Your task here is to make an antibody hold a surface that is greasy and charged at once. The target is an Imm7 family immunity protein from unclassified *Bartonella*, and the site offers phenylalanines (Phe39, Phe76, Phe80, Phe85) close to charged residues such as Asp81, Glu34, Lys38 and Lys72. A side chain that suits one neighbor may offend the next.

Target sequence: MIEYQGWMTVSGHWLEECEEDFDYQAALKTIKAEFKNKFAHENVYHENNCFIKLDFFNGLLRITAIGCNNRKTNIFQNLFDFFTFTQSVAIGSYGIFSFYDDEPSGEYKYHIYKFIKGECIHDFDPLLSSFCSME

The binder is an antibody Fv, a heavy-chain and a light-chain variable domain, numbered sequentially along each chain. H1 to H3 and L1 to L3 are their binding loops.

Starting design: VH: QVQLQQSGAELMNPGASVKISCKSTGYNFNLFTYEWVKQRPGHGLEWMGEIRLIIFFLNHNEKFKGKAIFTADASSNTAYMELSSLTSEDSAVYYCARLDRYGSGALDYWGQGTLVTVSA VL: DVLMTQTPLSLPVSLGDQASISCRSSQTLLNAFGFQILEWYLQKPGQSPKLLIYKASNRASGVPDRVSGSGSGTDFTLKISRVEAEDLGVYYCFQSVDDPKTFGGGTKLEIK

Predicted structure:
Amino acid sequence: MIEYQGWMTVSGHWLEECEEDFDYQAALKTIKAEFKNKFAHENVYHENNCFIKLDFFNGLLRITAIGCNNRKTNIFQNLFDFFTFTQSVAIGSYGIFSFYDDEPSGEYKYHIYKFIKGECIHDFDPLLSSFCSME
Amino acid sequence: QVQLQQSGAELMNPGASVKISCKSTGYNFNLFTYEWVKQRPGHGLEWMGEIRLIIFFLNHNEKFKGKAIFTADASSNTAYMELSSLTSEDSAVYYCARLDRYGSGALDYWGQGTLVTVSA
Amino acid sequence: DVLMTQTPLSLPVSLGDQASISCRSSQTLLNAFGFQILEWYLQKPGQSPKLLIYKASNRASGVPDRVSGSGSGTDFTLKISRVEAEDLGVYYCFQSVDDPKTFGGGTKLEIK
Repeated sequence: MIEYQGWMTVSGHWLEECEEDFDYQAALKTIKAEFKNKFAHENVYHENNCFIKLDFFNGLLRITAIGCNNRKTNIFQNLFDFFTFTQSVAIGSYGIFSFYDDEPSGEYKYHIYKFIKGECIHDFDPLLSSFCSME
Repeated sequence: QVQLQQSGAELMNPGASVKISCKSTGYNFNLFTYEWVKQRPGHGLEWMGEIRLIIFFLNHNEKFKGKAIFTADASSNTAYMELSSLTSEDSAVYYCARLDRYGSGALDYWGQGTLVTVSA
Repeated sequence: DVLMTQTPLSLPVSLGDQASISCRSSQTLLNAFGFQILEWYLQKPGQSPKLLIYKASNRASGVPDRVSGSGSGTDFTLKISRVEAEDLGVYYCFQSVDDPKTFGGGTKLEIK
């Protein structure tokens, strides 16, 4: 069983002067096209125990995702890919994607990915990982 | 420029193990899936399985479970395949290839291949 | 497993001829999102395979216009409008809709 959730705020850049030069409308078109390519819907996918949605909050696009599947299926991988793709298109995008996998190799930990300043940084969640450990 | 460089040819005794490397350059190693393909003379191409390190994903062709082990090392940008309990049927060329989930969705770059020969 | 059947096994041609290679799958290669997940690869002698076509009909970067893919469902075709020496080798179709991913048996394009 894999459980996953995440959010991302779409932003052109973390520096104000670079953000002013960013073509946000062109980025939105590219990001929405990729959403349709990955999920066959315009701005929301809610099937196969997977939910992902594009909304606007405070003038910026926000990705929201949550789901549960038996394995790291193509749906799960498309979710992760959409987060990394969005950051590649809009380098200032920031957010969190996390998953828990109870399946083999003793992985009883929450994995967390922090998207910040053009980077995708993996770590184990120090708060939940020790609680979920069976060792 | 994108490149996958495989380790050199191996001549092995039956029952031994061999580990083949696939070193990547020119792109962010962690974003891609690495697939392994076997080519025996007269048998064409056969998909063995795949690894995607960044999400801790492994997927085997059931035929190769217990025969092949896939690993990867992000610090060296290298994917590995280890073959165990070698027999003459394992004599083949082995390719690594990159799956581009952000573009074509296909195997857009391949290593040069690694010849494994298992002596009689 | 999805069986991928290529015909012919060998296709002798003269330079400048049109060539046509067939690939038939034992089940549909249409995925849940409406894409035909069928690829074509060319392996020249002594080389690793190279991607030619993805999603049945899209040319990979650097692939000349004379190479085209078509088809849907279970029947797919690769065509070369004017065969050149650089087109010679073994062509493989490949599906990744259902696990295990499978190749066709190959079609050798060679000078008659």

At the start, heavy-chain H2 lays Ile54, Ile55, Phe56 and Phe57 across the target, while Arg52 and Arg101 pair with target Asp81. Light-chain Phe33 and Phe35 in L1 cover target Phe39, Tyr45 and Asn37. Every structure and every binding outcome here is a computer prediction, not a measurement. Each trial alters the best design so far, called the template.

What if the middle of H2 is trimmed, with heavy-chain isoleucine 54 to alanine and phenylalanine 56 to glycine? The pair ranks worse, so the template stays. Ile54 had packed on target Phe80 and bonded through its backbone to Tyr113; Ala54 only grazes Tyr113. Phe56 had rested against Glu107, His111 and His122, and Gly56 holds nothing steadily. The likely reason is lost nonpolar surface, though the trial cannot divide the blame.

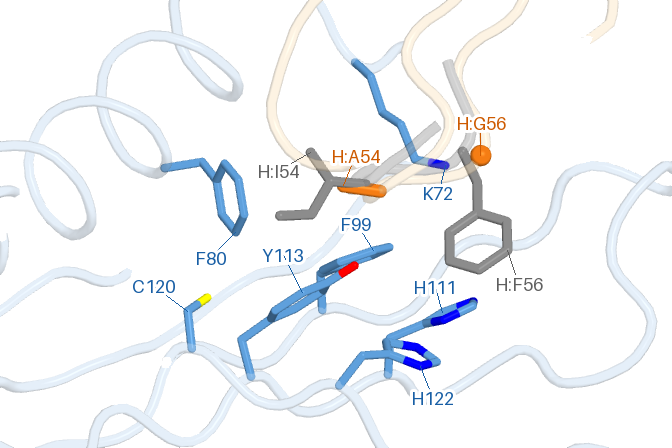
Heavy-chain Ile54 to Ala and Phe56 to Gly, with old side chains gray, new ones orange and target residues including Phe80, His111 and Tyr113 blue. Dashes in these pictures mark polar contacts in a single prediction; the description keeps to bonds found in a majority of the models.

Can H3 do without its large cation, if heavy-chain arginine 101 to serine is paired with light-chain asparagine 31 to aspartate in L1? This version ranks better and becomes the template. Arg101 had a salt bridge to target Asp81 and hydrogen bonds to Asn74 and Asn78; Ser101 keeps only the backbone bond to Lys38. Light-chain Asp31, where Asn31 had no steady contact, now hydrogen-bonds to Asn74. That bond may help, but the contacts do not fully explain the gain.

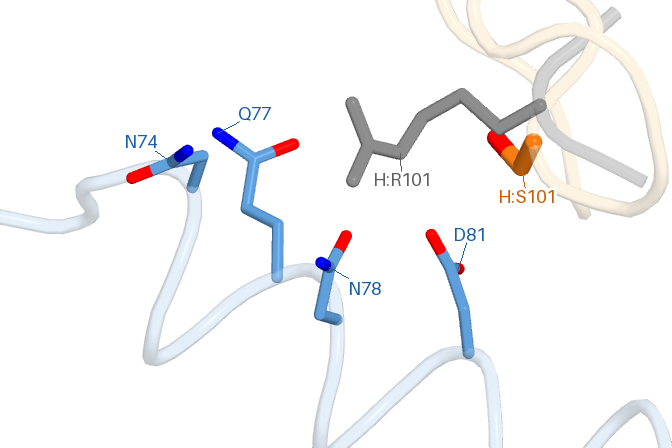
Heavy-chain Arg101 to Ser beside target Asn74, Gln77, Asn78 and Asp81.

How does the site respond to two subtle changes, heavy-chain isoleucine 54 to leucine in H2 and tyrosine 102 to phenylalanine in H3? The modelled interface improves, and the double substitution is carried forward. Leu54 keeps its packing on target Phe80 and its backbone bond to Tyr113, and adds packing on Tyr113. Phe102 gives up a hydrogen bond to Thr84 and contact with Asp81, but still covers Thr84 and Phe85 and reaches Ser88. Losing the hydroxyl leaves a wholly nonpolar ring, which plausibly suits Phe85.

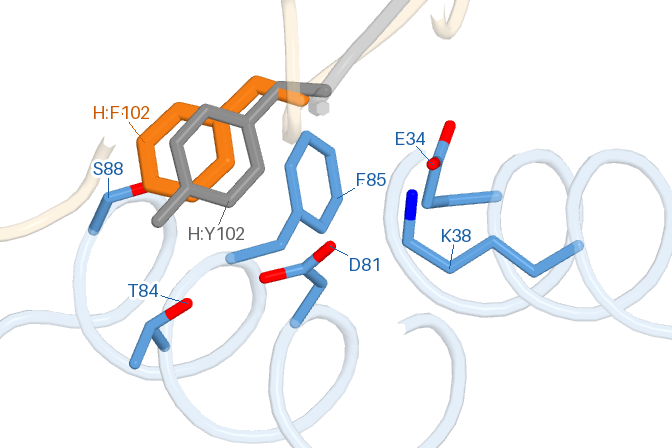
Heavy-chain Tyr102 to Phe among target Asp81, Thr84, Phe85 and Ser88.

What follows from four substitutions at once: heavy-chain phenylalanine 56 to aspartate and serine 101 to threonine, with light-chain alanine 32 to glycine and phenylalanine 35 to isoleucine? The set ranks far worse and is dropped. In the template, heavy-chain Phe56 packs on target His111, His122 and Phe124, while light-chain Phe35 covers Asn37 and Ala40. The model settles on no reliable placement for the variant, so its new contacts cannot be read. Putting a charge in place of an aromatic ring at 56 is one plausible cause among four.

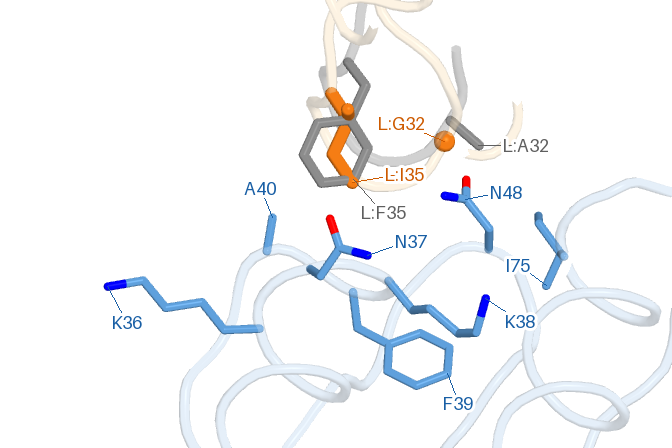
Light-chain Ala32 to Gly and Phe35 to Ile near target Asn37, Ala40 and Ile75.

Could H2 be reshaped by heavy-chain isoleucine 55 to proline and phenylalanine 56 to tryptophan, alongside phenylalanine 102 to aspartate in H3 and light-chain serine 96 to glutamate in L3? Binding is predicted to weaken greatly, and the template stands. Trp56 loses the packing on target His111, His122 and Phe124, keeping only a backbone bond to Tyr113. Pro55 still finds Phe76 and Phe80. Asp102 pairs with Lys38 but sits near Glu34 and Asp81, whose like charges probably count against it. Light-chain Glu96 makes no steady contact.

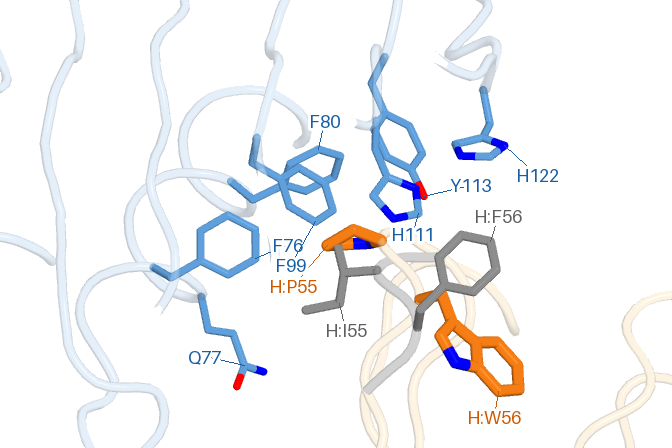
Heavy-chain Ile55 to Pro and Phe56 to Trp facing target Phe76, Phe80, His111 and His122.

What does a broader polar and nonpolar reshuffle do: heavy-chain asparagine 30 to lysine in H1, arginine 52 to tyrosine and isoleucine 55 to leucine in H2, and serine 101 to lysine in H3? The combination ranks higher and becomes the template. Lys30 gains a hydrogen bond to the backbone of target Cys120. Tyr52 exchanges Arg52's salt bridge with Asp81 for a hydrogen bond, still packing on Phe80. Leu55 keeps Phe76, Gln77 and Phe80 and adds a backbone bond to Lys72. Lys101 forms a salt bridge with Asp81, an opposite-charge match that probably helps, though no single change can be credited.

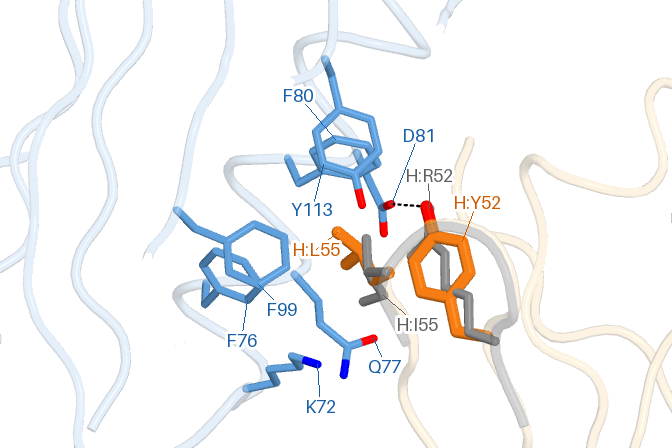
Heavy-chain Arg52 to Tyr and Ile55 to Leu near target Lys72, Phe76, Phe80 and Asp81.

Does H2 tolerate heavy-chain tyrosine 52 to glutamine with leucine 55 to phenylalanine? This pair ranks lower, and the template is kept. Gln52 bonds to target Gln77 but leaves Phe80 and Asp81, both of which Tyr52 had touched. Phe55 covers the same three residues as Leu55 without the backbone bond to Lys72. Swapping an aromatic ring for a smaller polar group at 52 may be the cost, but 55 changed too.

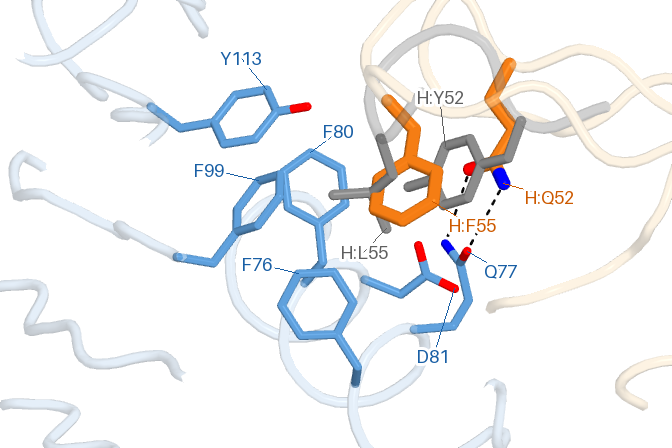
Heavy-chain Tyr52 to Gln and Leu55 to Phe around target Phe76, Gln77, Phe80 and Asp81.

What if two neighbors in H3 exchange character, with heavy-chain lysine 101 to tyrosine and phenylalanine 102 to lysine? The modelled interface deteriorates badly, leaving the template in place. Lys101 had paired with target Asp81 and bonded to Gln77, while Phe102 had packed on Thr84, Phe85 and Ser88. No trustworthy placement emerges for the variant. One inference is that the charge is removed from beside Asp81 and put where a nonpolar ring had met Phe85.

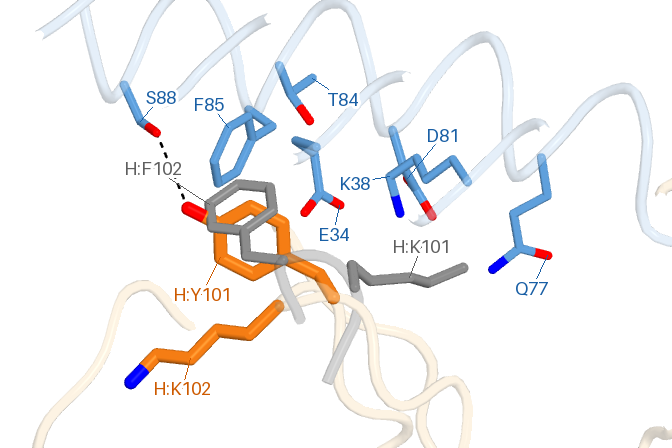
Heavy-chain Lys101 to Tyr and Phe102 to Lys near target Asp81, Thr84 and Phe85.

Can more polar side chains serve across the interface, using heavy-chain threonine 33 to asparagine, phenylalanine 56 to aspartate and phenylalanine 57 to asparagine, plus light-chain lysine 55 to asparagine in L2? The quartet ranks far worse and goes no further. Asp56 has no steady contact where Phe56 had packed on target His111, His122 and Phe124. Asn57 only brushes Gln77, and light-chain Asn55 loses both of Lys55's hydrogen bonds to Asn37. The whole binder also shifts. Two lost aromatic rings are a likely part of the problem.

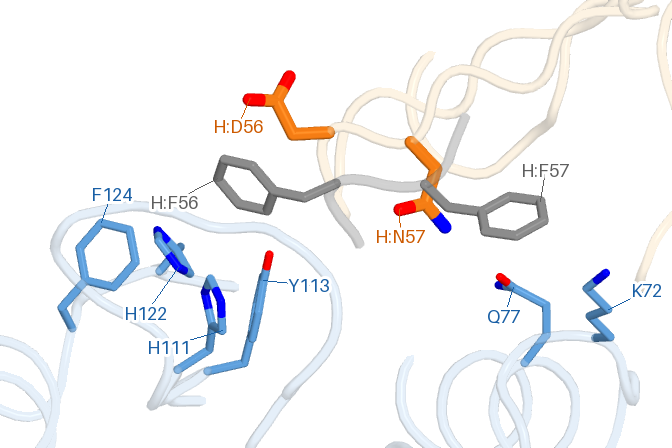
Heavy-chain Phe56 to Asp and Phe57 to Asn beside target Lys72, Gln77, His111 and His122.

What becomes of two aromatic positions under heavy-chain phenylalanine 57 to isoleucine and light-chain phenylalanine 33 to serine? Together they rank worse, so the template remains. Heavy-chain Ile57 still packs on target Lys72 and Gln77. Light-chain Ser33 hydrogen-bonds to the backbone of Lys38 and keeps Phe39, but loses Tyr45 and Ile75. A small polar side chain probably repays too little for that lost nonpolar cover.

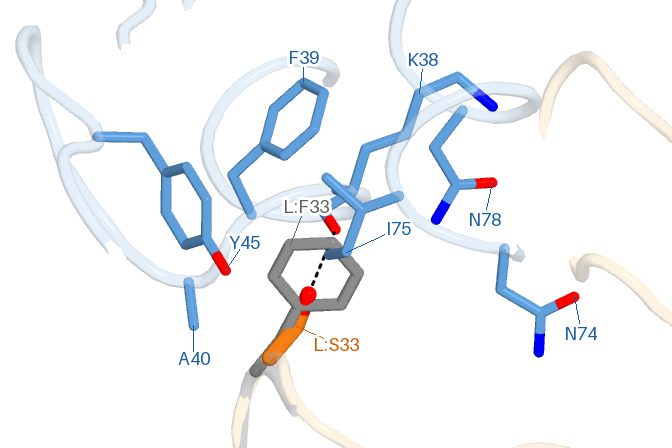
Light-chain Phe33 to Ser near target Lys38, Phe39, Tyr45 and Ile75.

Would flexible chains do in place of rings, with heavy-chain tyrosine 52 to lysine and light-chain phenylalanine 35 to methionine? Binding is predicted to weaken by a large margin, and the template is unchanged. Heavy-chain Lys52 packs on target Gln77, abandoning Phe80 and Asp81, and does not pair with that aspartate. Light-chain Met35 keeps Ala40 but loses Asn37. The lost aromatic contact with Phe80 may matter, yet the two substitutions remain entangled.

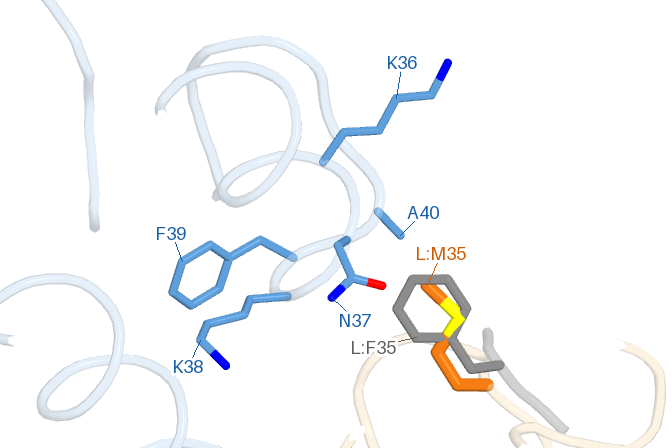
Light-chain Phe35 to Met beside target Asn37 and Ala40.

What do heavy-chain leucine 54 to serine and phenylalanine 102 to tyrosine do alongside light-chain alanine 32 to methionine and phenylalanine 33 to asparagine? The foursome ranks worse and is set aside. Heavy-chain Ser54 keeps target Phe80 and the backbone bond to Tyr113, but loses packing on Tyr113 and Cys120. Tyr102 regains a hydrogen bond to Thr84 but no longer touches Ser88. Light-chain Met32 adds Asn48, while Asn33 forfeits Tyr45 and Ile75. Reduced nonpolar cover at 54 and 33 is a reasonable suspect.

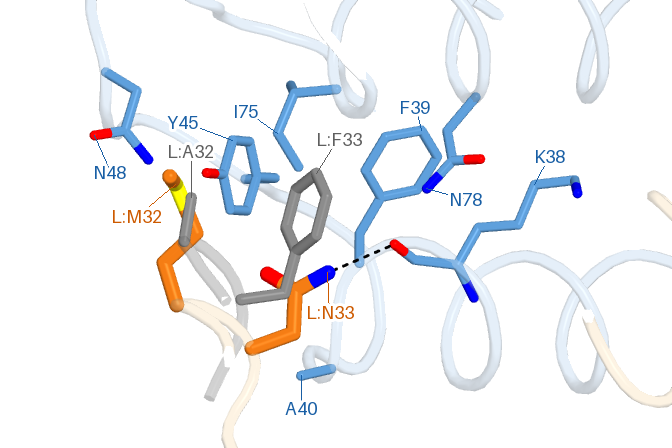
Light-chain Ala32 to Met and Phe33 to Asn near target Phe39, Tyr45, Asn48 and Ile75.

Does more bulk in H2 help, with heavy-chain leucine 55 to tryptophan tried beside lysine 101 to asparagine, light-chain alanine 32 to histidine and light-chain phenylalanine 35 to threonine? The group ranks far worse, and the template holds. Trp55 actually touches more of the target, including Ile2, Arg71 and Phe99. Asn101, however, has no charge with which to pair with Asp81, and light-chain Thr35 has no steady contact. Light-chain His32 gains contacts with Asn48 and Thr73. Those last gains evidently do not offset the rest.

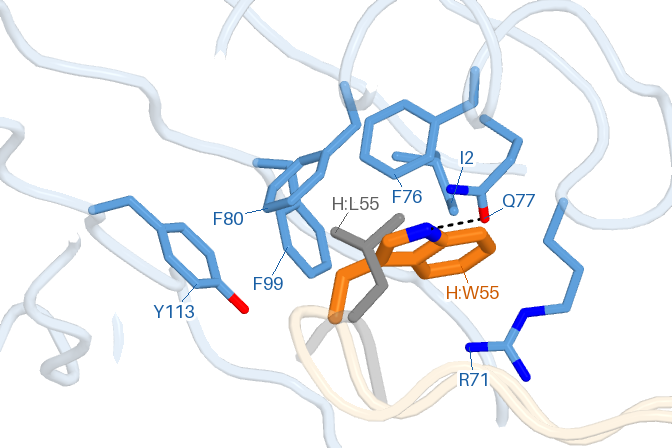
Heavy-chain Leu55 to Trp among target Ile2, Arg71, Phe76, Phe80 and Phe99.

How much does the nonpolar side chain at 54 matter, if heavy-chain leucine 54 to asparagine comes with light-chain serine 96 to threonine? The result ranks worse, and the template survives. Asn54 holds target Phe80 and the backbone bond to Tyr113, but gives up packing on Tyr113 and Cys120. Light-chain residue 96 barely meets Asn74 either way, so the polar swap at 54 is the likelier cause, though not an isolated one.

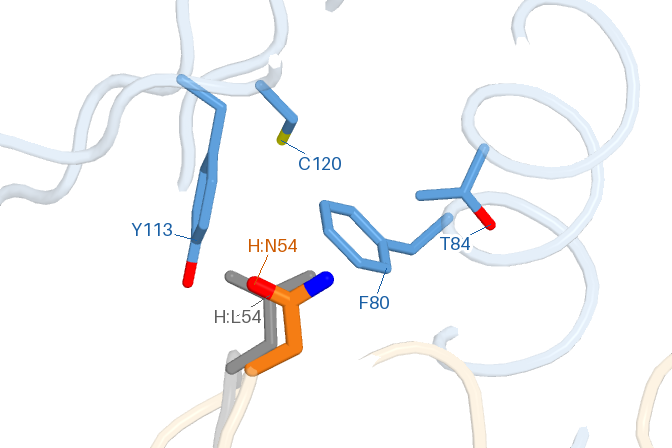
Heavy-chain Leu54 to Asn beside target Phe80, Tyr113 and Cys120.

Is the exact branching at 55 important, given heavy-chain leucine 55 to isoleucine together with light-chain alanine 32 to tryptophan? This pair ranks level with the template, which therefore stays. Ile55 packs on the same target Phe76, Gln77 and Phe80, but loses the backbone bond to Lys72. Light-chain Trp32 adds Asn48 to Ala32's contact with Ile75. Similar nonpolar character at 55 fits the even result, although opposing effects could also cancel.

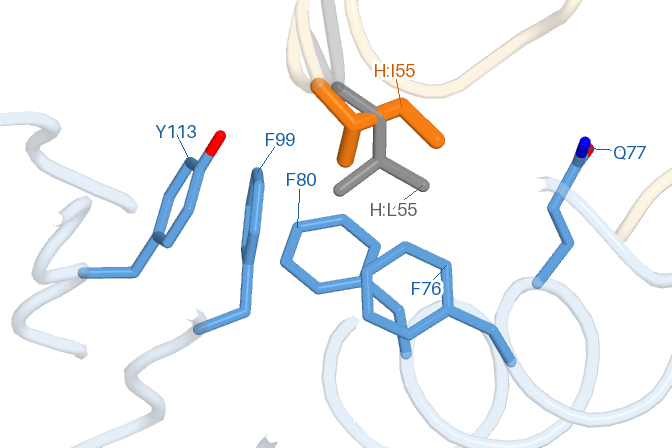
Heavy-chain Leu55 to Ile near target Phe76, Gln77 and Phe80.

Could a larger ring in L1 pay off, with light-chain phenylalanine 33 to tryptophan joined by heavy-chain leucine 55 to isoleucine, phenylalanine 57 to tyrosine and phenylalanine 102 to threonine? The modelled interface deteriorates, and the template is retained. Light-chain Trp33 keeps every target contact of Phe33 and adds Asn74 and Asn78. Heavy-chain Ile55 and Tyr57 also preserve theirs. Thr102 keeps Phe85 but loses Thr84 and Ser88, so its smaller, nonaromatic side chain is the plainest suspect.

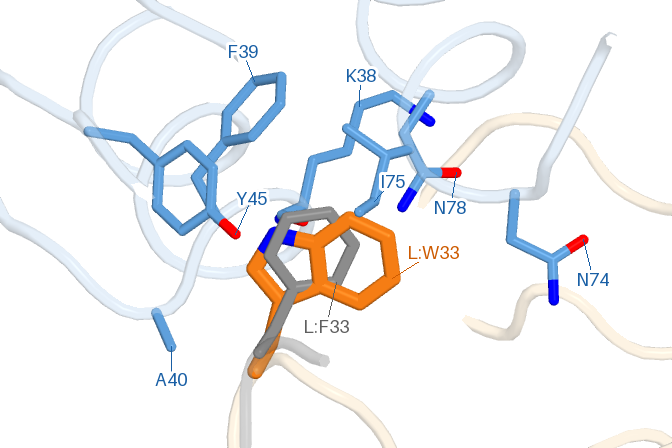
Light-chain Phe33 to Trp near target Phe39, Tyr45, Asn74, Ile75 and Asn78.

What happens when charge is reversed in H3, heavy-chain lysine 101 to glutamate, while H2 takes phenylalanine 56 to leucine? The pair ranks far worse, and the template is not replaced. Glu101 keeps its hydrogen bonds to target Lys38 and Gln77 but now faces Asp81 with a like charge, where Lys101 had a salt bridge. Leu56 only skims His111, His122 and Phe124. Repulsion at 101 is a likely contributor, with the lost ring at 56 perhaps another.

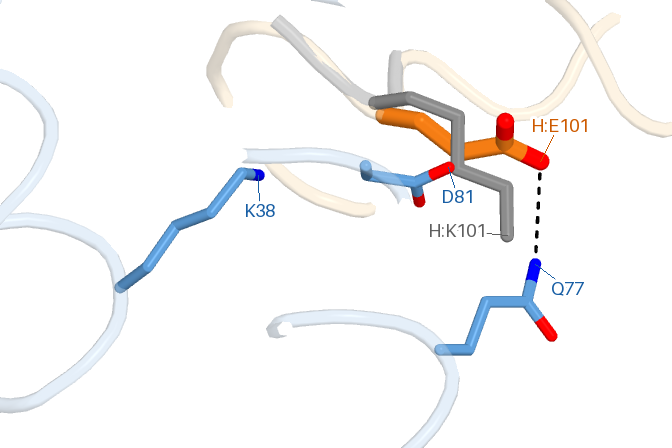
Heavy-chain Lys101 to Glu beside target Lys38, Gln77 and Asp81.

The overall best is thus the design from the trial that brought in heavy-chain Lys30, Tyr52, Leu55 and Lys101, and it is predicted to bind far better than the start.

Final design: VH: QVQLQQSGAELMNPGASVKISCKSTGYNFKLFTYEWVKQRPGHGLEWMGEIYLLLFFLNHNEKFKGKAIFTADASSNTAYMELSSLTSEDSAVYYCARLDKFGSGALDYWGQGTLVTVSA VL: DVLMTQTPLSLPVSLGDQASISCRSSQTLLDAFGFQILEWYLQKPGQSPKLLIYKASNRASGVPDRVSGSGSGTDFTLKISRVEAEDLGVYYCFQSVDDPKTFGGGTKLEIK

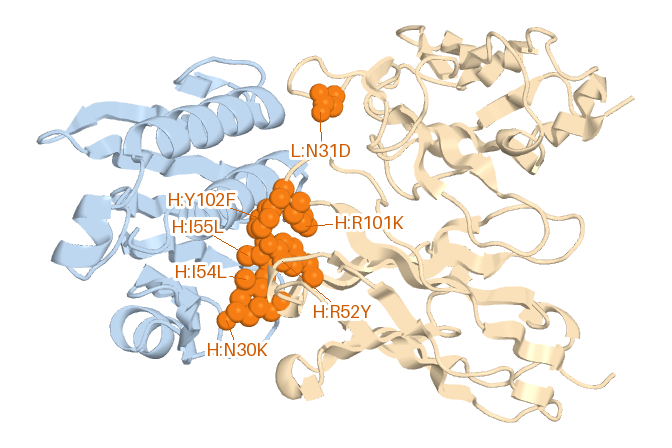
The whole final complex, target pale blue and binder pale orange, with side chains that differ from the start as orange spheres.

What does this target want from a binder? The predictions favor a nonpolar H2 ridge. Heavy-chain 54 does best as leucine over target Phe80, Tyr113 and Cys120; alanine, serine and asparagine all appear in losing trials. Position 55 accepts leucine, with isoleucine perhaps close behind. Phenylalanine is the safest choice at 56, by the histidines and Phe124, and at 57, by Lys72 and Gln77, though every replacement there was tested in company. Tyrosine suits 52, where it meets both Phe80 and Asp81.

In H3, lysine at 101 answers Asp81, and glutamate there looks risky. Serine did appear in an earlier improvement, so the cation is favored rather than proven essential. Phenylalanine at 102 suits Thr84, Phe85 and Ser88; charged replacements fell in trials that ranked far worse. On the light chain, the predictions favor keeping phenylalanine at 33 and 35, while 32 seems more permissive. Above all, avoid giving up nonpolar cover for small polar groups, or placing negative charge near Asp81. Extra contacts alone are no guarantee, and because substitutions traveled together, these remain leanings rather than rules.